Scientist: The target is glutathione peroxidase, with this sequence: MSKFYELAPSDKKGEPYSFSQLEGKVILIVNVASKCGFTPQYKELEELYQKHKDEGLVILGFPCNQFGHQEPGSDEEIAQFCTLNYGVTFPIMKKIEVNGNSVDPVYEFLKSQRAGILGFRGIKWNFEKFLVDRKGEVYERYSSLTKPASIEGDIEKLLKQ

The starting minibinder is: DAERERLLRLFLAEMERRVDAFKAEVARRGPGSASEAEVWAFVQSIQALGRDKYGPFSRDQILRAMVRFLELMDQ

A model of the two together, with the target as the first chain:
């Protein structure tokens, strides 16, 4: 059993969101920021979610203010922004740190399972993505420059498993 | 406008030199030798360089710089 399912980050209300409920799902995890120039990616993420949610896709957005201070708002303001401006319906979690001394356990795990290009483990910017298969194993890590639509092939592959 | 674009070009040139040096150092030590803390400190140093020495930059200029930074890091 993957250690992924032992994780329980806080949702936007500060309550535990246990990953044990995600067993059997394909999960795309993204660190996000509402003030980032990559925020148009929210639209593509929502399109993937709507297309594949009934097949077992879950998308989780983790707001993070560490890159250019582009996510300063409260957890509620962040969630409202995503819903009102991009129609986001997938969960937006409590704001976290993804690098440094106070890194969230979710990202400590994800980074330990997949390094970026040249073996760099640290998160470099907003909208990096991790794809987790139906058994809770990290399948792939994608850079900020990878558009969500381009991940669909891998998502479909994992959904068929 | 013109001066802000000139400063952006100077920032990008210095950023490229620092990315090249960082990647060369990591390569000499071996792939995966850079710790998470080292990568994070490097990212923070590039943000500070843009903020303190060459900026302020507009939202669009920041995006262009970030795209270039990620392209260089991802090569």

All the structures and binding outcomes we discuss are computed predictions, not measurements.

For the first trial, tell me what Q to V at position 47 of the binder does to affinity for the target.

Colleague: It leaves predicted affinity about unchanged. Q47, in the binder's second helix, hydrogen-bonds to the backbone of target G68 and rests against target W125. Valine keeps the W125 contact but cannot make the bond, which suggests that bond is dispensable here. The starting design remains the parent sequence.

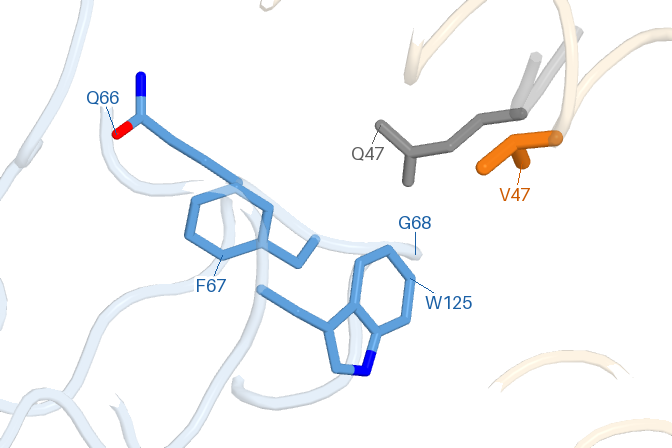
Q to V at position 47, with the old side chain gray, the new one orange, and target Q66, F67, G68 and W125 blue. Only one of the repeated predictions is pictured each time, with dashes for its possible hydrogen bonds; the text counts only contacts that most of the models share.

Scientist: Rank L to R at position 70 against the parent sequence. Which binds more strongly?

Colleague: The parent sequence is predicted to, so leucine stays. From the third helix, L70 nestles among target F38, K124, W125 and L145. The arginine variant has no reliable modelled placement, but a charge would plausibly sit badly among those greasy side chains and beside a lysine.

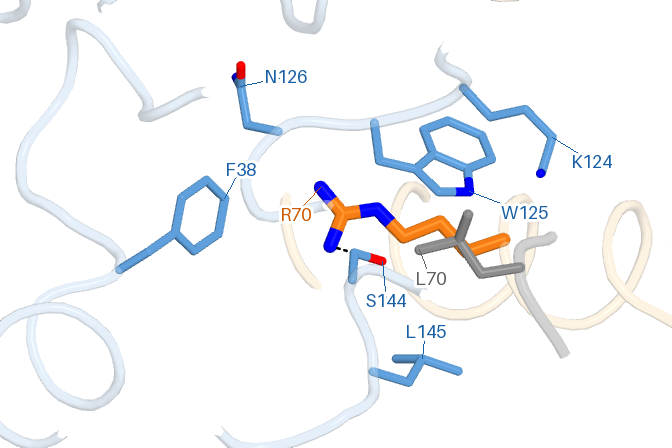
L to R at position 70, with target F38, K124, W125 and L145.

Scientist: What does D to E at position 74 do to the binder's affinity?

Colleague: Nothing meaningful in the prediction, and the swap is not kept. D74, late in the third helix, forms a salt bridge with target K124, hydrogen-bonds to target S143 and touches target I117. The longer glutamate retains the S143 and I117 contacts, while the bridge goes, as does binder M73's contact with that lysine. The bridge therefore seems to matter little.

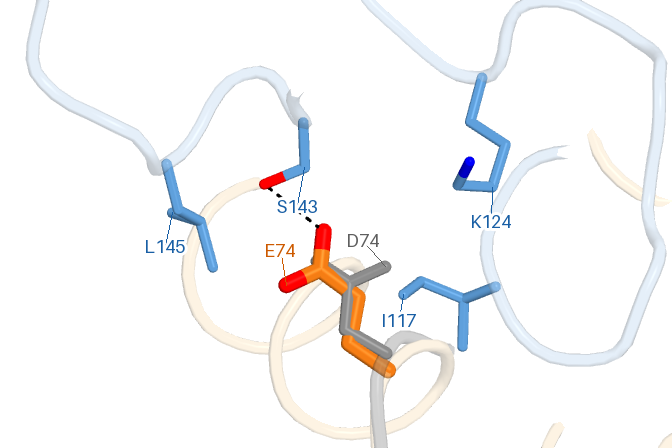
D to E at position 74, with target I117, K124 and S143.

Scientist: Can I order M to A at position 66 without worrying about losing binding?

Colleague: Yes, predicted binding improves greatly, and this becomes the parent sequence. Both side chains meet target W125 from the third helix, but with alanine there, binder I62 reaches that tryptophan too. Perhaps methionine crowds the large ring, and a methyl group lets the helix settle against it.

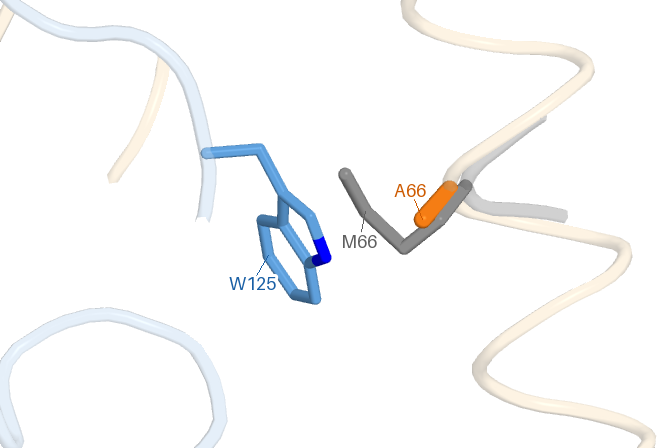
M to A at position 66, beside target W125.

Scientist: Tell me what Q to K at position 75 does to affinity.

Colleague: Computed affinity stays about level, so glutamine remains. At the binder's tail, it only grazes target L118, and lysine just brushes target I117. Such a peripheral residue probably has little influence.

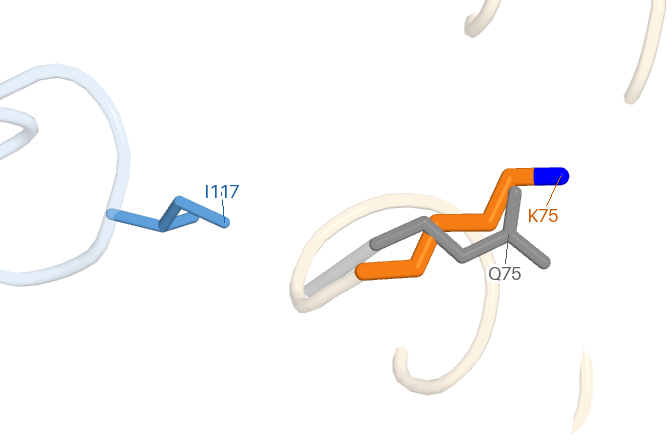
Q to K at position 75, near target I117.

Scientist: Which binds more strongly, V to R at position 43 or the parent sequence?

Colleague: The parent sequence, by a wide predicted margin. V43, in the second helix, lies against target F67. Arginine instead reaches target W125 and hydrogen-bonds to the backbone of target K124. Some contacts appear elsewhere, but binder W40 loses target N99, and binder Q47 loses a bond to the backbone of target Q66. Fitting in the long, charged side chain seems to disturb its neighbours, so valine stays.

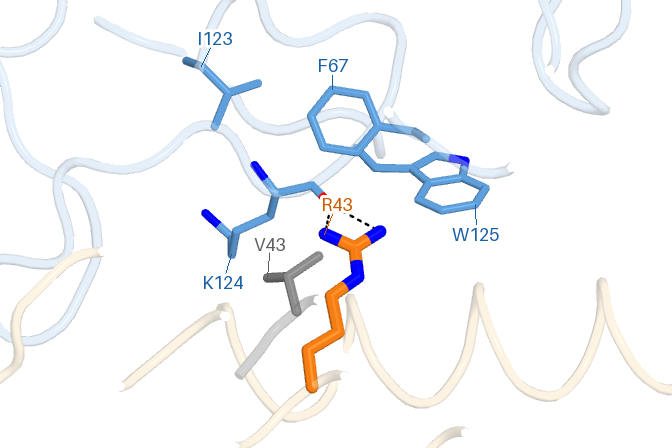
V to R at position 43, with target F67, K124 and W125.

Scientist: What does I to Q at position 62 do to affinity?

Colleague: It holds steady in the model, and the parent sequence stands. I62, in the third helix, gives up its nonpolar contact with target W125, and glutamine hydrogen-bonds to target Q70 instead. Binder V26 also picks up target L118. The gains may simply offset the loss.

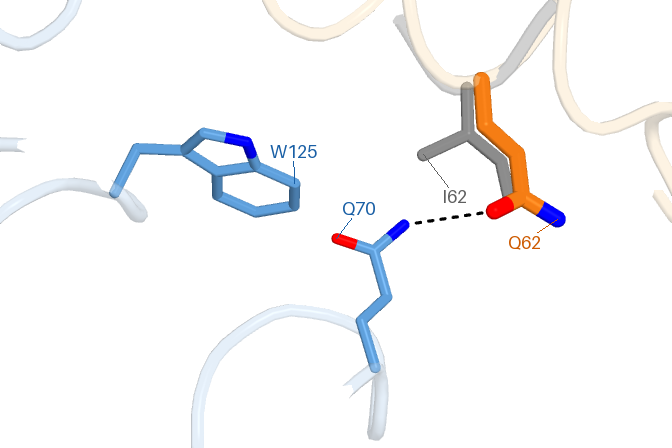
I to Q at position 62, with target Q70 and W125.

Scientist: Can I order W to L at position 40 and expect to keep binding?

Colleague: No, predicted binding drops sharply. W40, in the second helix, spreads across target Q66, F67 and N99. The leucine variant cannot be placed with confidence, so its contacts are unknown. My inference is that hydrophobicity alone cannot replace the broad, flat ring.

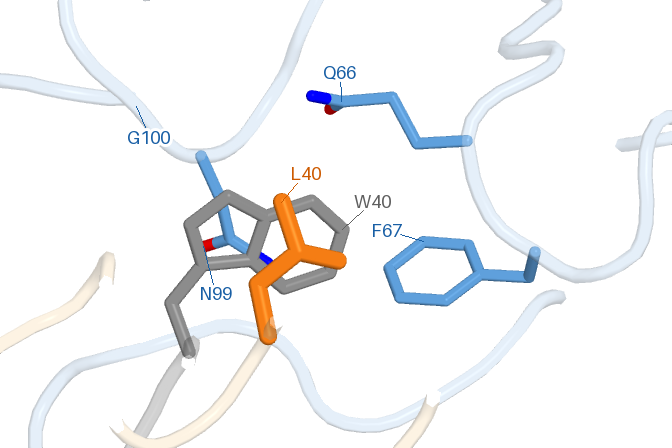
W to L at position 40, with target Q66, F67 and N99.

Scientist: Tell me what W to S at position 40 does to affinity.

Colleague: It greatly lowers predicted affinity, so tryptophan stays. Again there is no dependable bound structure. Serine is small and polar, and presumably leaves bare much of the surface that tryptophan covers on target Q66, F67 and N99.

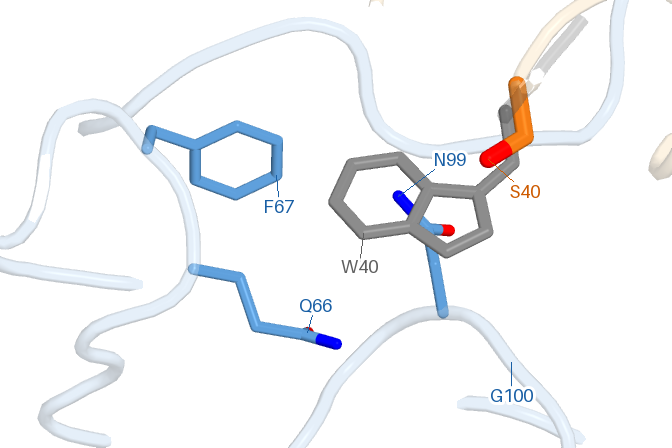
W to S at position 40, with target Q66, F67 and N99.

Scientist: Rank V to W at position 67 against the parent sequence.

Colleague: The parent sequence is expected to bind more strongly and is retained. V67, in the third helix, touches target F38 and L145, whereas tryptophan keeps only L145. The ring is probably too bulky to sit where valine does, so a larger hydrophobic residue need not mean a better fit.

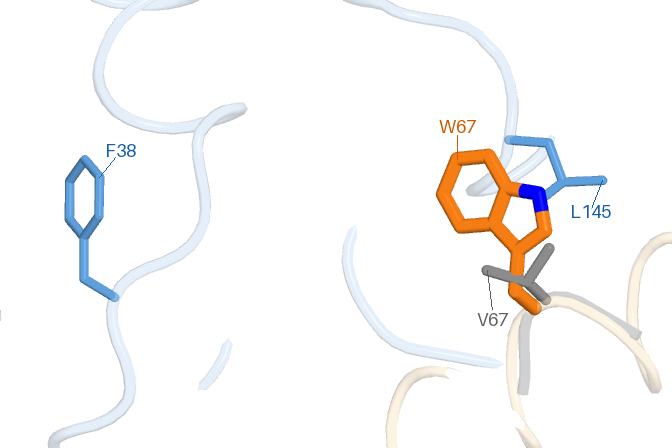
V to W at position 67, with target F38 and L145.

Scientist: What does L to Q at position 63 do to the binder's affinity?

Colleague: It raises predicted affinity. L63, in the third helix, leans on target G37 and F38. Glutamine preserves that fit and adds a hydrogen bond to the backbone of G37, where the lack of a side chain leaves room for a polar partner. That bond may explain the gain, which comes even though binder R59 now lies near the similarly charged target K35. Binder P31 also meets target L118. The swap joins A66 in the parent sequence.

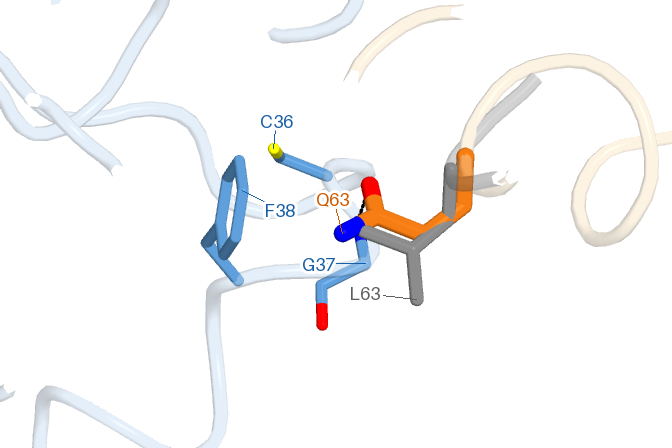
L to Q at position 63, with target C36, G37 and F38.

Scientist: Can I order L to K at position 70 without risking binding?

Colleague: No, the model predicts a large loss and gives no trustworthy arrangement for the complex. Lysine, like arginine, would bring a positive charge to where leucine meets target F38, W125 and L145, with target K124 alongside. That likely mismatch argues for keeping leucine.

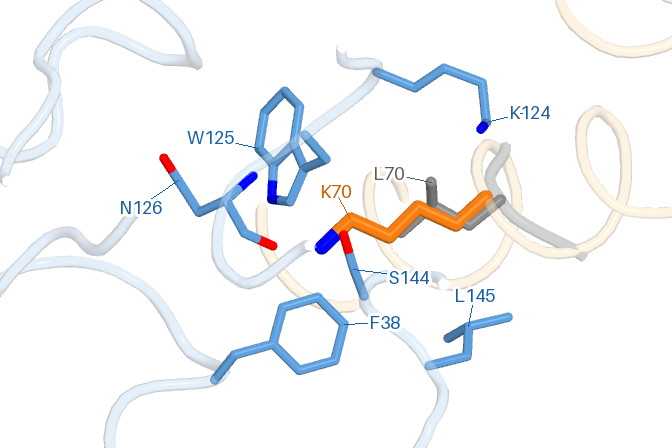
L to K at position 70, laid onto the earlier design's pose, with target F38, K124, W125 and L145.

Scientist: Tell me what L to Y at position 70 does to affinity.

Colleague: It lowers computed affinity substantially, and L70 stays. The variant's placement is too uncertain to read contacts from. Tyrosine is uncharged, so charge cannot explain every loss at this position. The space between target F38, W125 and L145 seems to suit something compact as well as nonpolar.

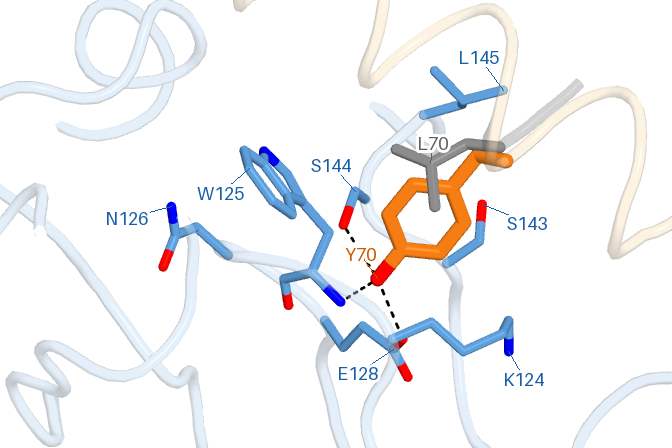
L to Y at position 70, with target K124, W125, S144 and L145.

Scientist: Between Q to I at position 63 and the parent sequence, which binds more strongly?

Colleague: The parent sequence, by far, according to the prediction. Isoleucine still touches target G37, but loses the backbone bond and the contact with target F38. Binder Q47 also parts from target W125, and binder P31 from target L118. Leucine lacks the bond too, yet reaches F38, so isoleucine's branching close to the backbone may add a problem of shape. Glutamine stays.

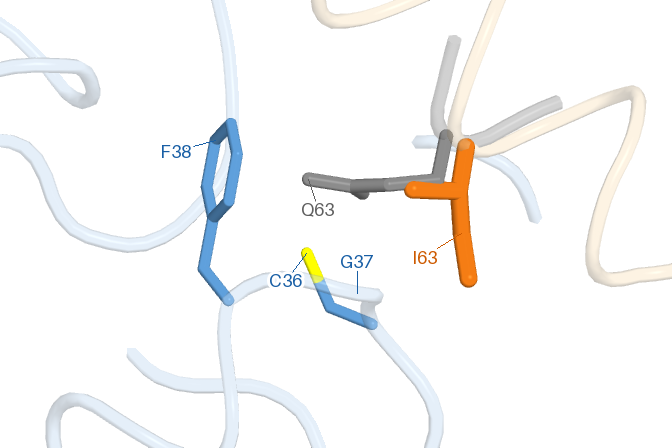
Q to I at position 63, with target C36, G37 and F38.

Scientist: What does W to Q at position 40 do to affinity?

Colleague: Predicted affinity falls steeply, and the swap is dropped. Glutamine contacts target N99 and hydrogen-bonds to it, but no longer covers target Q66 or F67. Binder V43 loses that phenylalanine too, and binder Q47 loses its bond to the backbone of target Q66. As with leucine and serine, the missing ring is the likely cause, and a new hydrogen bond does not appear to compensate.

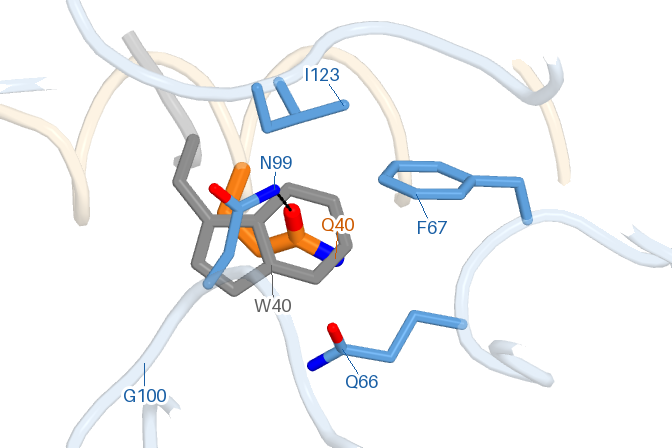
W to Q at position 40, with target Q66, F67, N99 and G100.

Scientist: Can I order Q to P at position 63 without worrying about binding?

Colleague: No, binding is expected to drop, so the parent sequence is unchanged. Proline touches target G37, but loses glutamine's backbone bond and its contact with target F38, which probably accounts for the decline. Proline can also strain a helix. The contacts don't settle why it costs less than isoleucine.

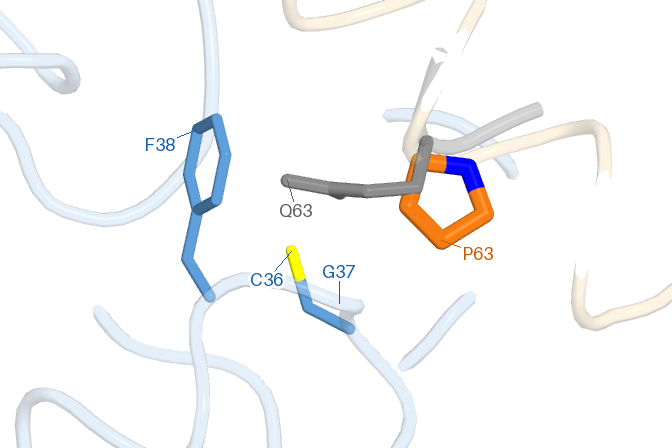
Q to P at position 63, with target C36, G37 and F38.

Scientist: Tell me what V to E at position 39 does to affinity.

Colleague: It raises modelled affinity, and the swap is carried forward. V39, in the second helix, sits against target F120. Glutamate keeps that contact and hydrogen-bonds to the backbone of target R121 and G122. A carboxylate suits the exposed backbone NH groups of a loop, and these bonds apparently outweigh binder A34 leaving target F120 and binder E36 fitting less closely against target K111.

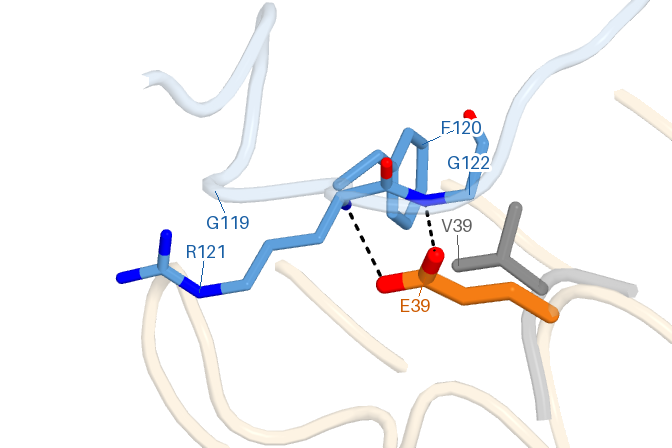
V to E at position 39, with target F120, R121 and G122.

Scientist: Which design is best overall?

Colleague: The one combining M to A at position 66, L to Q at position 63 and V to E at position 39. It is predicted to bind far better than the start, with a confidently modelled interface. Its sequence is: DAERERLLRLFLAEMERRVDAFKAEVARRGPGSASEAEEWAFVQSIQALGRDKYGPFSRDQIQRAAVRFLELMDQ

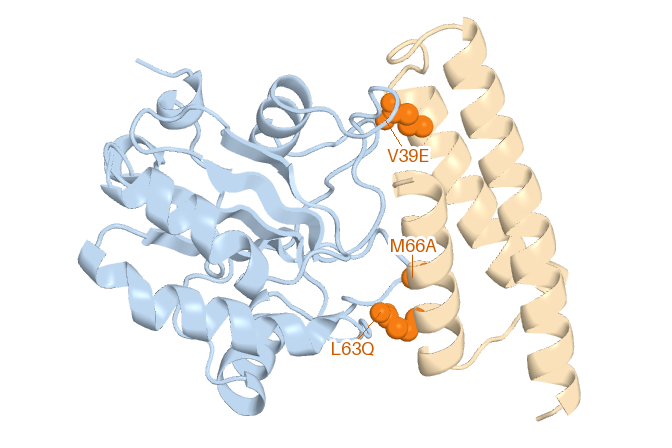
The whole final complex, with the target pale blue, the binder pale orange and the side chains that differ from the start as orange spheres.

Scientist: So what does this target want from a binder?

Colleague: The predictions favor nonpolar side chains of well-matched size on the binder's second and third helices. That means a broad tryptophan at 40 over target Q66, F67 and N99, and leucine at 70 among target F38, W125 and L145. Around them, valine suits 43 and 67, and alanine suits 66, facing target W125.

They also favor polar side chains that bond to the target's loop backbone while preserving existing packing: glutamine at 63 for target G37, and glutamate at 39 for target R121 and G122. Binder positions 47, 62, 74 and 75 each tolerate the one swap tried.

The predictions advise against smaller replacements at 40, arginine at 43, isoleucine or proline at 63, extra bulk at 66 or 67, and positive charge or tyrosine at 70. They favor a new hydrogen bond when the side chain also keeps the contacts that were already there.